# Sequential Substitution of a Nanobody Against a Cyanobacterial cAMP Phosphodiesterase

The target was a cAMP phosphodiesterase from Synechococcales: MRPLLVASLLLSPLALPGRAEAAPATREDMTLYTRIAAINVCISRAAKVDFDTAVSIAGETIAQVLKGQHQGQIAQVGTQELSIDELRKGSINSAVIGAVDICPDEVPAEVKTKVQEAIQNNGGG

The starting nanobody, numbered like the target sequentially along its chain, was: QVQLVESGGGLVQVGGSLRLSCVVSGSIDVGYFLGWYRQAPGKRREMVADISSYGLTDYAGSVKGRFTISRDNAKKTSYLQMNNVKPEDTGVYYCRLFFFASYWGQGTQVTVSS

Co-folded model of the target and the binder:
């Protein structure tokens, strides 16, 4: 008359392997995420979404992935957890840079010029 | 190797103005923020302002309206214009390059005297 005692042994999740542990986003992760964000901007712009909205959506998407999957940590930065605001800023900036490469005609001319100047001069060579 | 070199610190009277500069040397092929942080004696380092590669700015509440961050991408330089300085602005000001890599300058002292 004790059919339910076995259920308590199944509730020992402390032994479950693969508990969701966030690892910092790798360089490969960041390359993929920023490319996805840039493509998203380009697609949104082709669909006539205004630029500010397009970059905000794309940037927020990547920022939330970084927050949720990686606890706001990016390996190239180190072990510091970045705030959601820092993640948004960096993700939007990266999406804009990528959009200039992928779909320059979908980026406002002033923004494109500033980005192209930054890329050319940051290369140092 | 990326290096950040701050300059322009010094003694400034309350209500005065000072302009800090940060020159980036070396090669970085990714988008990044340039920021200014400060640390007063006995306090934690705090964000003052930052600016994206395409000119979007953000400021700490304590400096908004008094400080202006800018960058000149051709010169690889960030500027912090400090106006109407207050005694609480005293501290070491650090330039930061951030997002895919985190680099700090060595800092420049700003001392506000009455």

All structures and outcomes below were computed by a structure prediction model, and none has been tested at the bench.

## G31N

The first round replaced Gly31, in CDR1 of the binder, with asparagine. With no side chain, Gly31 made only light contact with the target's Asn93 and Ile97. The predicted change in binding for G31N was an increase, and the variant became the parent. Asn31 was modelled hydrogen bonding to the target's Asn93 and Ser94 and lying against Ser94 and Ile97. A polar side chain probably suited this polar stretch of the target, although binder Tyr32 lost its hydrogen bond to Asn122 in the same model.

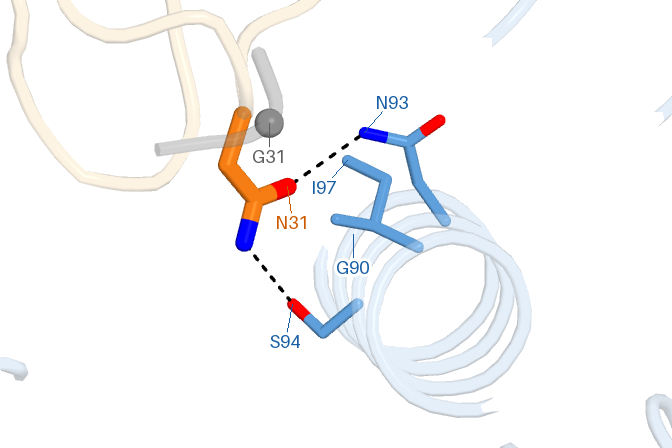
Close-up of G31N, with the old side chain in gray, the new one in orange and target residues Gly90, Asn93, Ser94 and Ile97 in blue. Each close-up shows one of several predicted models, with close polar atoms joined by dashes; the text goes by what most predictions agree on, which may be fewer bonds.

## F99S

Phe99, in CDR3, rested against the target's Met30, Ile74, Leu82, Leu87 and Gly90. The substitution exchanged this large aromatic residue for a small polar one. In the computational screen, F99S was predicted to strengthen binding, and it was carried forward. Ser99 itself had no lasting contact with the target. The neighboring Phe100, however, gained contacts with Ile74 and Leu82, so one phenylalanine may have been enough for this greasy patch.

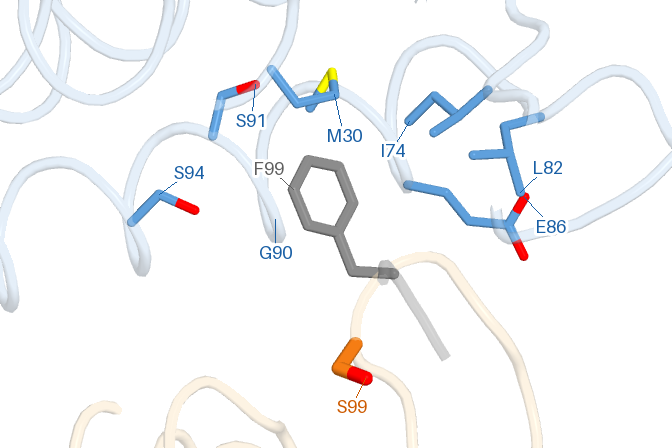
Close-up of F99S, with target residues Met30, Ile74, Leu82, Glu86, Gly90, Ser91 and Ser94.

## F33P

Phe33, in CDR1, lay against the target's Lys89 and Asn93. Proline took its place, removing the aromatic ring. For the F33P mutant, predicted target binding was greatly diminished, and the parent was kept. The model placed the variant too uncertainly for its new contacts to be read. The loss would be consistent with a need for the broad aromatic surface of phenylalanine here.

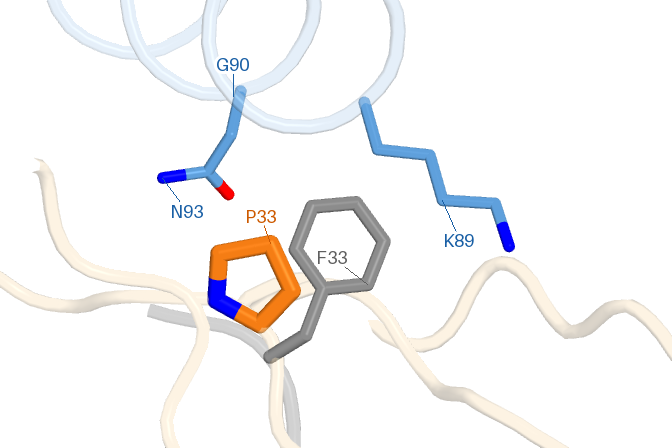
Close-up of F33P, with target residues Lys89, Gly90 and Asn93.

## Y32M and A101G

This round changed two loops at once. Tyr32, in CDR1, touched the target's Asn93 and Asn122 lightly, and Ala101, in CDR3, grazed Val77. They became methionine and glycine. The pair merited attention because it was predicted to impair binding severely, and the parent stayed in place. Met32 kept only a slight contact with Asn93, while Gly101 still brushed Val77. Methionine lacks the polar hydroxyl of tyrosine, which may have mattered beside two asparagines, but the round could not separate the two substitutions.

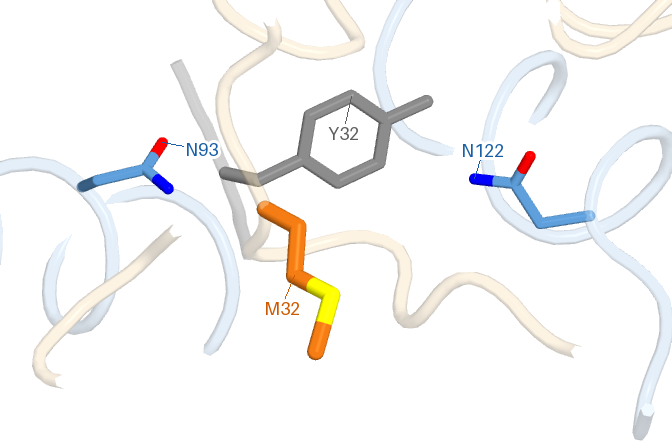
Close-up of Y32M, with target residues Asn93 and Asn122.

## I28R and S53Y

Ile28, in CDR1, hydrogen bonded to the target's Asn122 through its backbone. Ser53, in CDR2, lightly touched Asn93, Ile97, Lys114 and Ala118. Arginine and tyrosine replaced them. The double variant was expected to show weaker binding than the parent, which was retained. Arg28 had only a faint contact with Asn122, whereas Tyr53 settled against Val115. The lost backbone hydrogen bond may have contributed, but the effects of the two substitutions remained entangled.

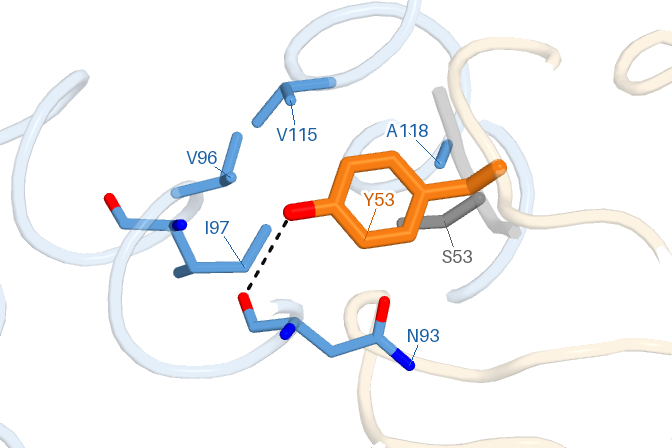
Close-up of S53Y, with target residues Asn93, Val96, Ile97, Val115 and Ala118.

## N31G

Position 31 was then returned to glycine in the background carrying Ser99. In the parent, Asn31 hydrogen bonded to the target's Asn93 and Ser94 and also lay against Ile97. The N31G variant was predicted to keep the affinity of the parent, and it was not adopted. Gly31 retained a hydrogen bond to Asn93 through its backbone. That bond may have offset the missing side chain, which suggests that the asparagine was not essential in this background.

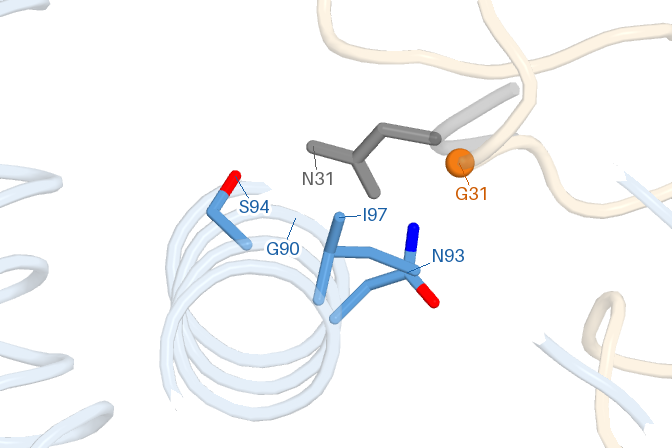
Close-up of N31G, with target residues Gly90, Asn93, Ser94 and Ile97.

## S52R

Ser52, in CDR2, made only slight contact with the target's Asn93. The substitution introduced a long, positively charged arginine. The predicted change in binding for S52R was a large decrease, and the parent was unchanged. Arg52 came close to the target's Lys89, which is also positively charged. Repulsion between the two is the likely reason, and a new contact between binder Tyr54 and Asn93 did not make up for it.

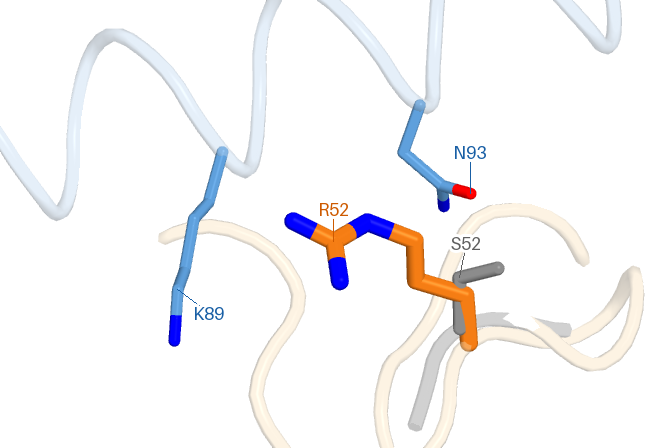
Close-up of S52R, with target residues Lys89 and Asn93.

## V30F and F100S

Val30, in CDR1, lay against the target's Ile97, Ala118, Ile119 and Asn122. Phe100, in CDR3, covered Met30, Ile74, Leu82, Leu87 and Gly90. Phenylalanine replaced the valine, and serine replaced the phenylalanine. In the computational screen, the pair was predicted to weaken binding greatly, so the parent stood. Neither new side chain could be placed reliably. Serine is small and polar, a poor expected match for the hydrophobic residues around Phe100, although V30F may have shared in the loss.

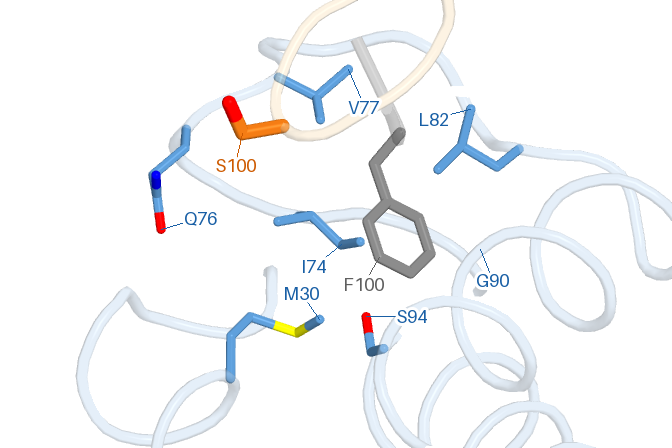
Close-up of F100S, the variant laid onto the earlier design's pose, with target residues Met30, Ile74, Gln76, Val77, Leu82, Gly90 and Ser94.

## D50Q

Asp50, in CDR2, formed a salt bridge with the target's Lys89. Glutamine, which is polar but uncharged, was substituted for it. For the D50Q mutant, predicted target binding was strongly diminished, and the parent was kept. No dependable placement emerged for Gln50. Since a neutral side chain cannot form a salt bridge, the lost charge pairing with Lys89 probably explains much of the result.

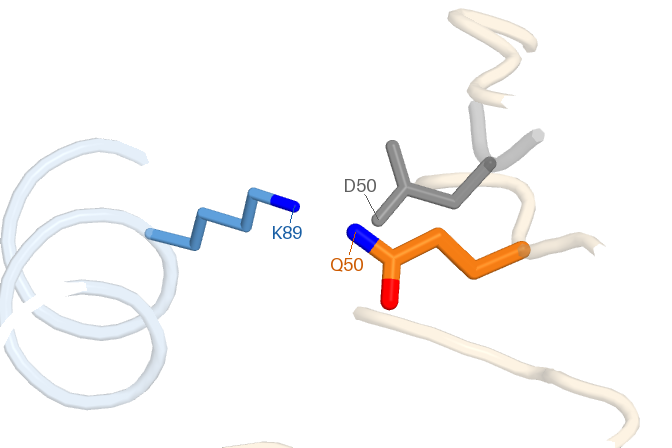
Close-up of D50Q, with target residue Lys89.

## Y54R and F98M

Tyr54, in CDR2, rested against the target's Val96 and Val111, and Phe98, in CDR3, against Glu86. The round replaced them with arginine and methionine. This combination was notable because it was predicted to impair binding severely, leaving the parent as it was. The model gave no trustworthy position for either new residue. A charged arginine would be expected to suit the two valines poorly, but the pairing left each substitution's share unknown.

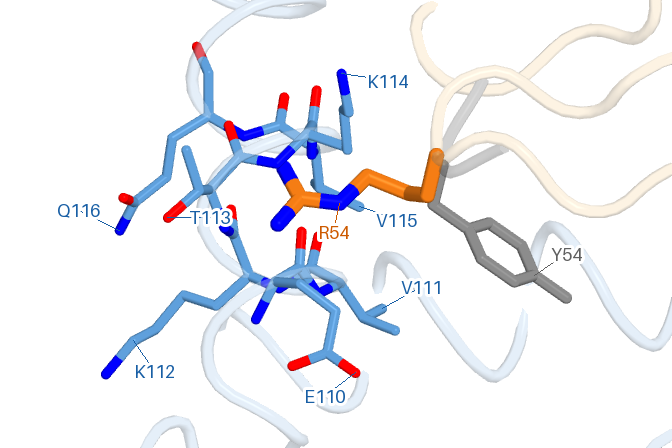
Close-up of Y54R, the variant laid onto the earlier design's pose, with target residues Glu110 to Gln116.

## D50A and D58Y

Asp50 and Asp58, both in CDR2, each formed a salt bridge with the target's Lys89. Alanine and tyrosine replaced them, removing both negative charges. The double variant was expected to show far weaker binding than the parent, which remained in use. Neither replacement was placed with confidence. The loss of both charge partners of Lys89 is a plausible cause and agrees with the result for D50Q, although the contribution of Asp58 was not isolated.

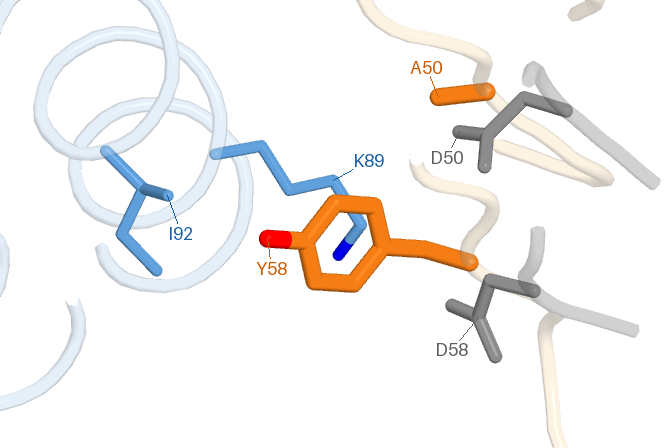
Close-up of D58Y and D50A, with target residues Lys89 and Ile92.

## I28Y

Ile28 again hydrogen bonded to the target's Asn122 through its backbone. This time tyrosine was substituted alone. The I28Y variant was predicted to hold the affinity of the parent, and it was not carried forward. Tyr28 lay against Gly123 instead, while binder Val30 lost its contact with Ala118. The gained and lost contacts may roughly have balanced.

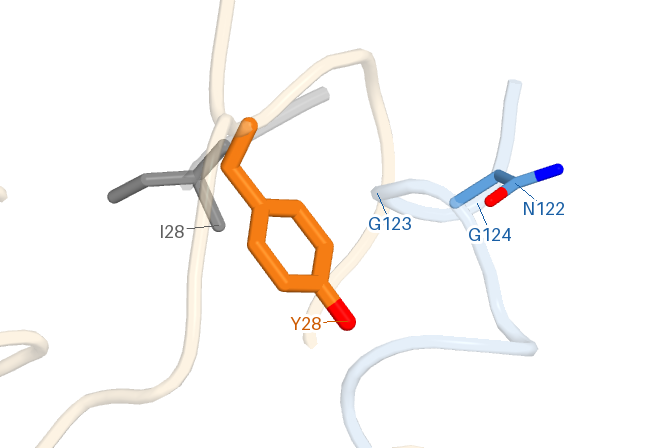
Close-up of I28Y, with target residues Asn122, Gly123 and Gly124.

## I28V and S53D

The next double substitution placed valine at position 28 and aspartate at position 53. In the parent, Ile28 made its backbone hydrogen bond to the target's Asn122, and Ser53 lightly touched Asn93, Ile97, Lys114 and Ala118. The predicted change in binding for the pair was a decrease, and the parent was retained. Val28 lay against Asn122, Asp53 kept the same light contacts as the serine, and binder Asn73 lost its contact with Ala118. These modest shifts did not clearly explain the result.

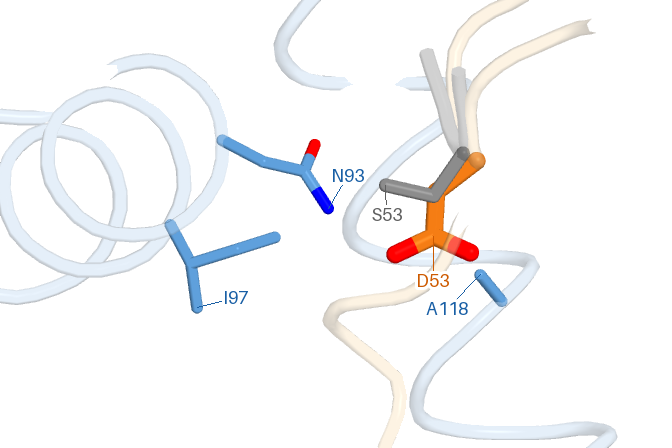
Close-up of S53D, with target residues Asn93, Ile97 and Ala118.

## R96Y

Arg96, in CDR3, formed a salt bridge with the target's Glu86. Tyrosine replaced it, giving up the positive charge. In the computational screen, R96Y was predicted to weaken binding greatly, and the parent stayed. Tyr96 found no stable partner on the target, and the salt bridge between binder Asp58 and Lys89 also disappeared. The lost charge pairing with Glu86 is the simplest explanation.

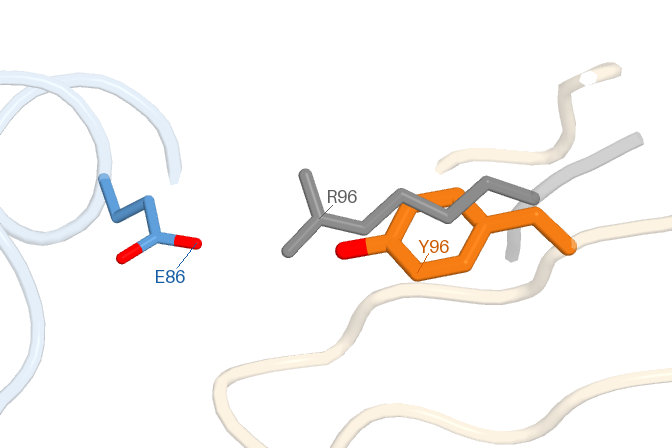
Close-up of R96Y, with target residue Glu86.

## I28F and N31P

Two CDR1 positions changed together here. Ile28 offered its backbone hydrogen bond to the target's Asn122, and Asn31 hydrogen bonded to Asn93 and Ser94 while lying against Ile97. They became phenylalanine and proline. For the double mutant, predicted target binding was enhanced, and both substitutions entered the parent. Phe28 kept a backbone hydrogen bond with Asn122. Pro31 had one to Asn93 and lay against Ile97, Ala118 and Ile119. The nonpolar proline may have suited these hydrophobic neighbors, but the gain could not be divided between the substitutions.

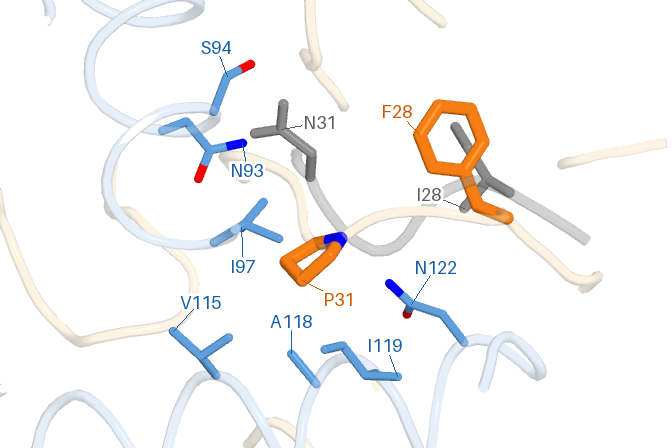
Close-up of N31P and I28F, with target residues Asn93, Ser94, Ile97, Val115, Ala118, Ile119 and Asn122.

## S99F and S102T

Ser99, now in the updated parent, made only slight contact with the target's Asn93, and Ser102 had no consistent contact. The round restored phenylalanine at position 99 and placed threonine at position 102, both in CDR3. The pair was notable for a predicted severe loss of binding, and the parent was left intact. Neither side chain was confidently positioned. The contacts did not reveal a cause or show which substitution was responsible.

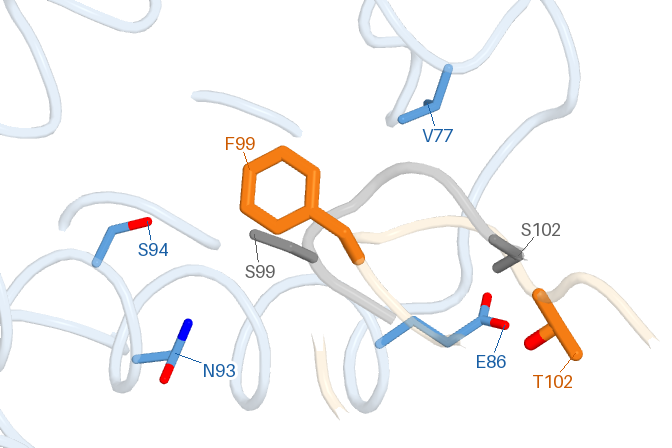
Close-up of S99F and S102T, with target residues Val77, Glu86, Asn93 and Ser94.

## F33N and S99F

Phe33 lay against the target's Lys89 and Asn93, while Ser99 touched Asn93 lightly. Asparagine replaced the first and phenylalanine the second. The double variant was expected to show far weaker binding than the parent, which was kept. Both new residues lacked a reliable placement. Loss of the aromatic ring at position 33 may have contributed, as F33P alone was also predicted to be very harmful, but S99F remained a possible factor.

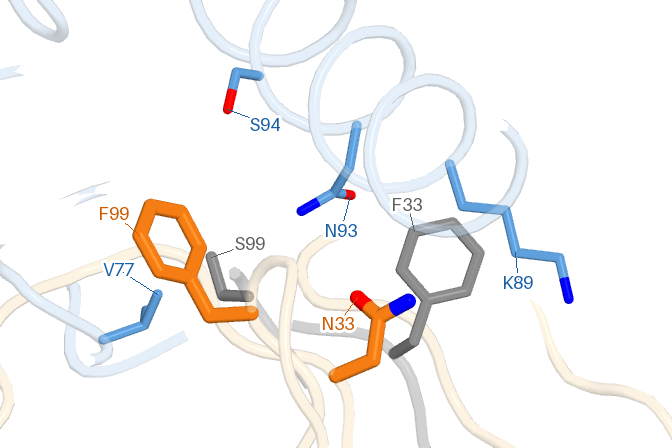
Close-up of F33N and S99F, with target residues Val77, Lys89, Asn93 and Ser94.

## F98M

Phe98 lay against the target's Glu86, and methionine was now substituted for it alone. The F98M variant was predicted to lose much of its affinity for the target, and the parent was unchanged. Met98 moved against Lys89, while binder Asp58 lost its salt bridge with that lysine. Methionine is not aromatic and may not have filled the role of phenylalanine. This result also showed that F98M could have accounted for much of the earlier loss alongside Y54R.

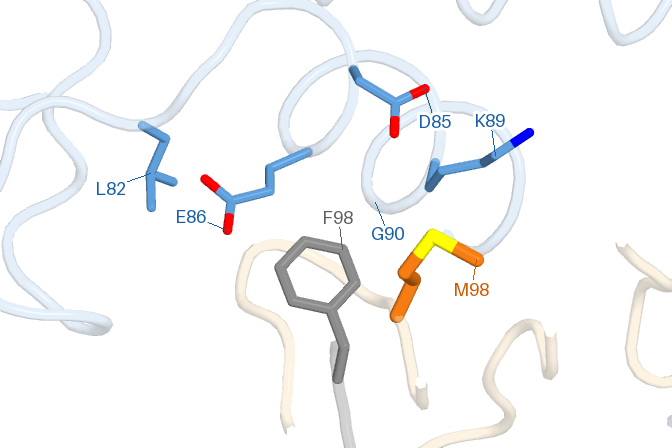
Close-up of F98M, with target residues Leu82, Asp85, Glu86, Lys89 and Gly90.

## The final design

The best design combined I28F, N31P and F99S, and was predicted to bind far better than the starting nanobody, with moderate confidence in its interface: QVQLVESGGGLVQVGGSLRLSCVVSGSFDVPYFLGWYRQAPGKRREMVADISSYGLTDYAGSVKGRFTISRDNAKKTSYLQMNNVKPEDTGVYYCRLFSFASYWGQGTQVTVSS

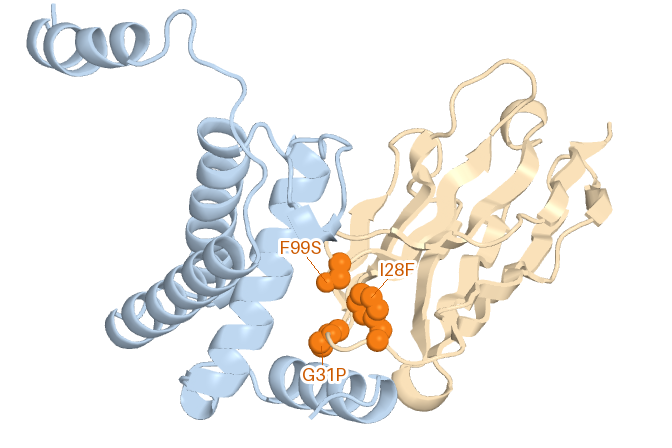
The whole final complex, with the target in pale blue, the binder in pale orange and the side chains that differ from the start as orange spheres.

## What this target wants from a binder

The predictions favored a charged center framed by aromatic and nonpolar contacts. The target's Lys89 called for negative charge. Asp50 appeared essential, since a neutral glutamine was predicted to be very harmful, while Asp58 probably helped but was never tested alone. Arg96 was favored opposite Glu86. Positive charge near Lys89 was best avoided, as S52R illustrated.

Phenylalanine was favored at positions 33 and 98, where the single substitutions F33P and F98M were both predicted to be costly. Phe100 covered the hydrophobic patch around Met30, Ile74, Leu82 and Leu87, and Tyr54 lay against valines. Both are sensible to keep, though each was changed only alongside another residue. At position 99, small serine was preferred to phenylalanine in the direct exchange, and both pairs that restored the phenylalanine fared badly.

In CDR1, position 31 was tolerant. Asparagine improved on glycine at first, the two were later equivalent, and proline appeared in an improved pair. Position 28 accepted tyrosine without change and phenylalanine within that same pair, whereas arginine and valine appeared only in weaker pairs. Tyr32 and Ser53 are prudent to retain, although their own contributions remain unresolved.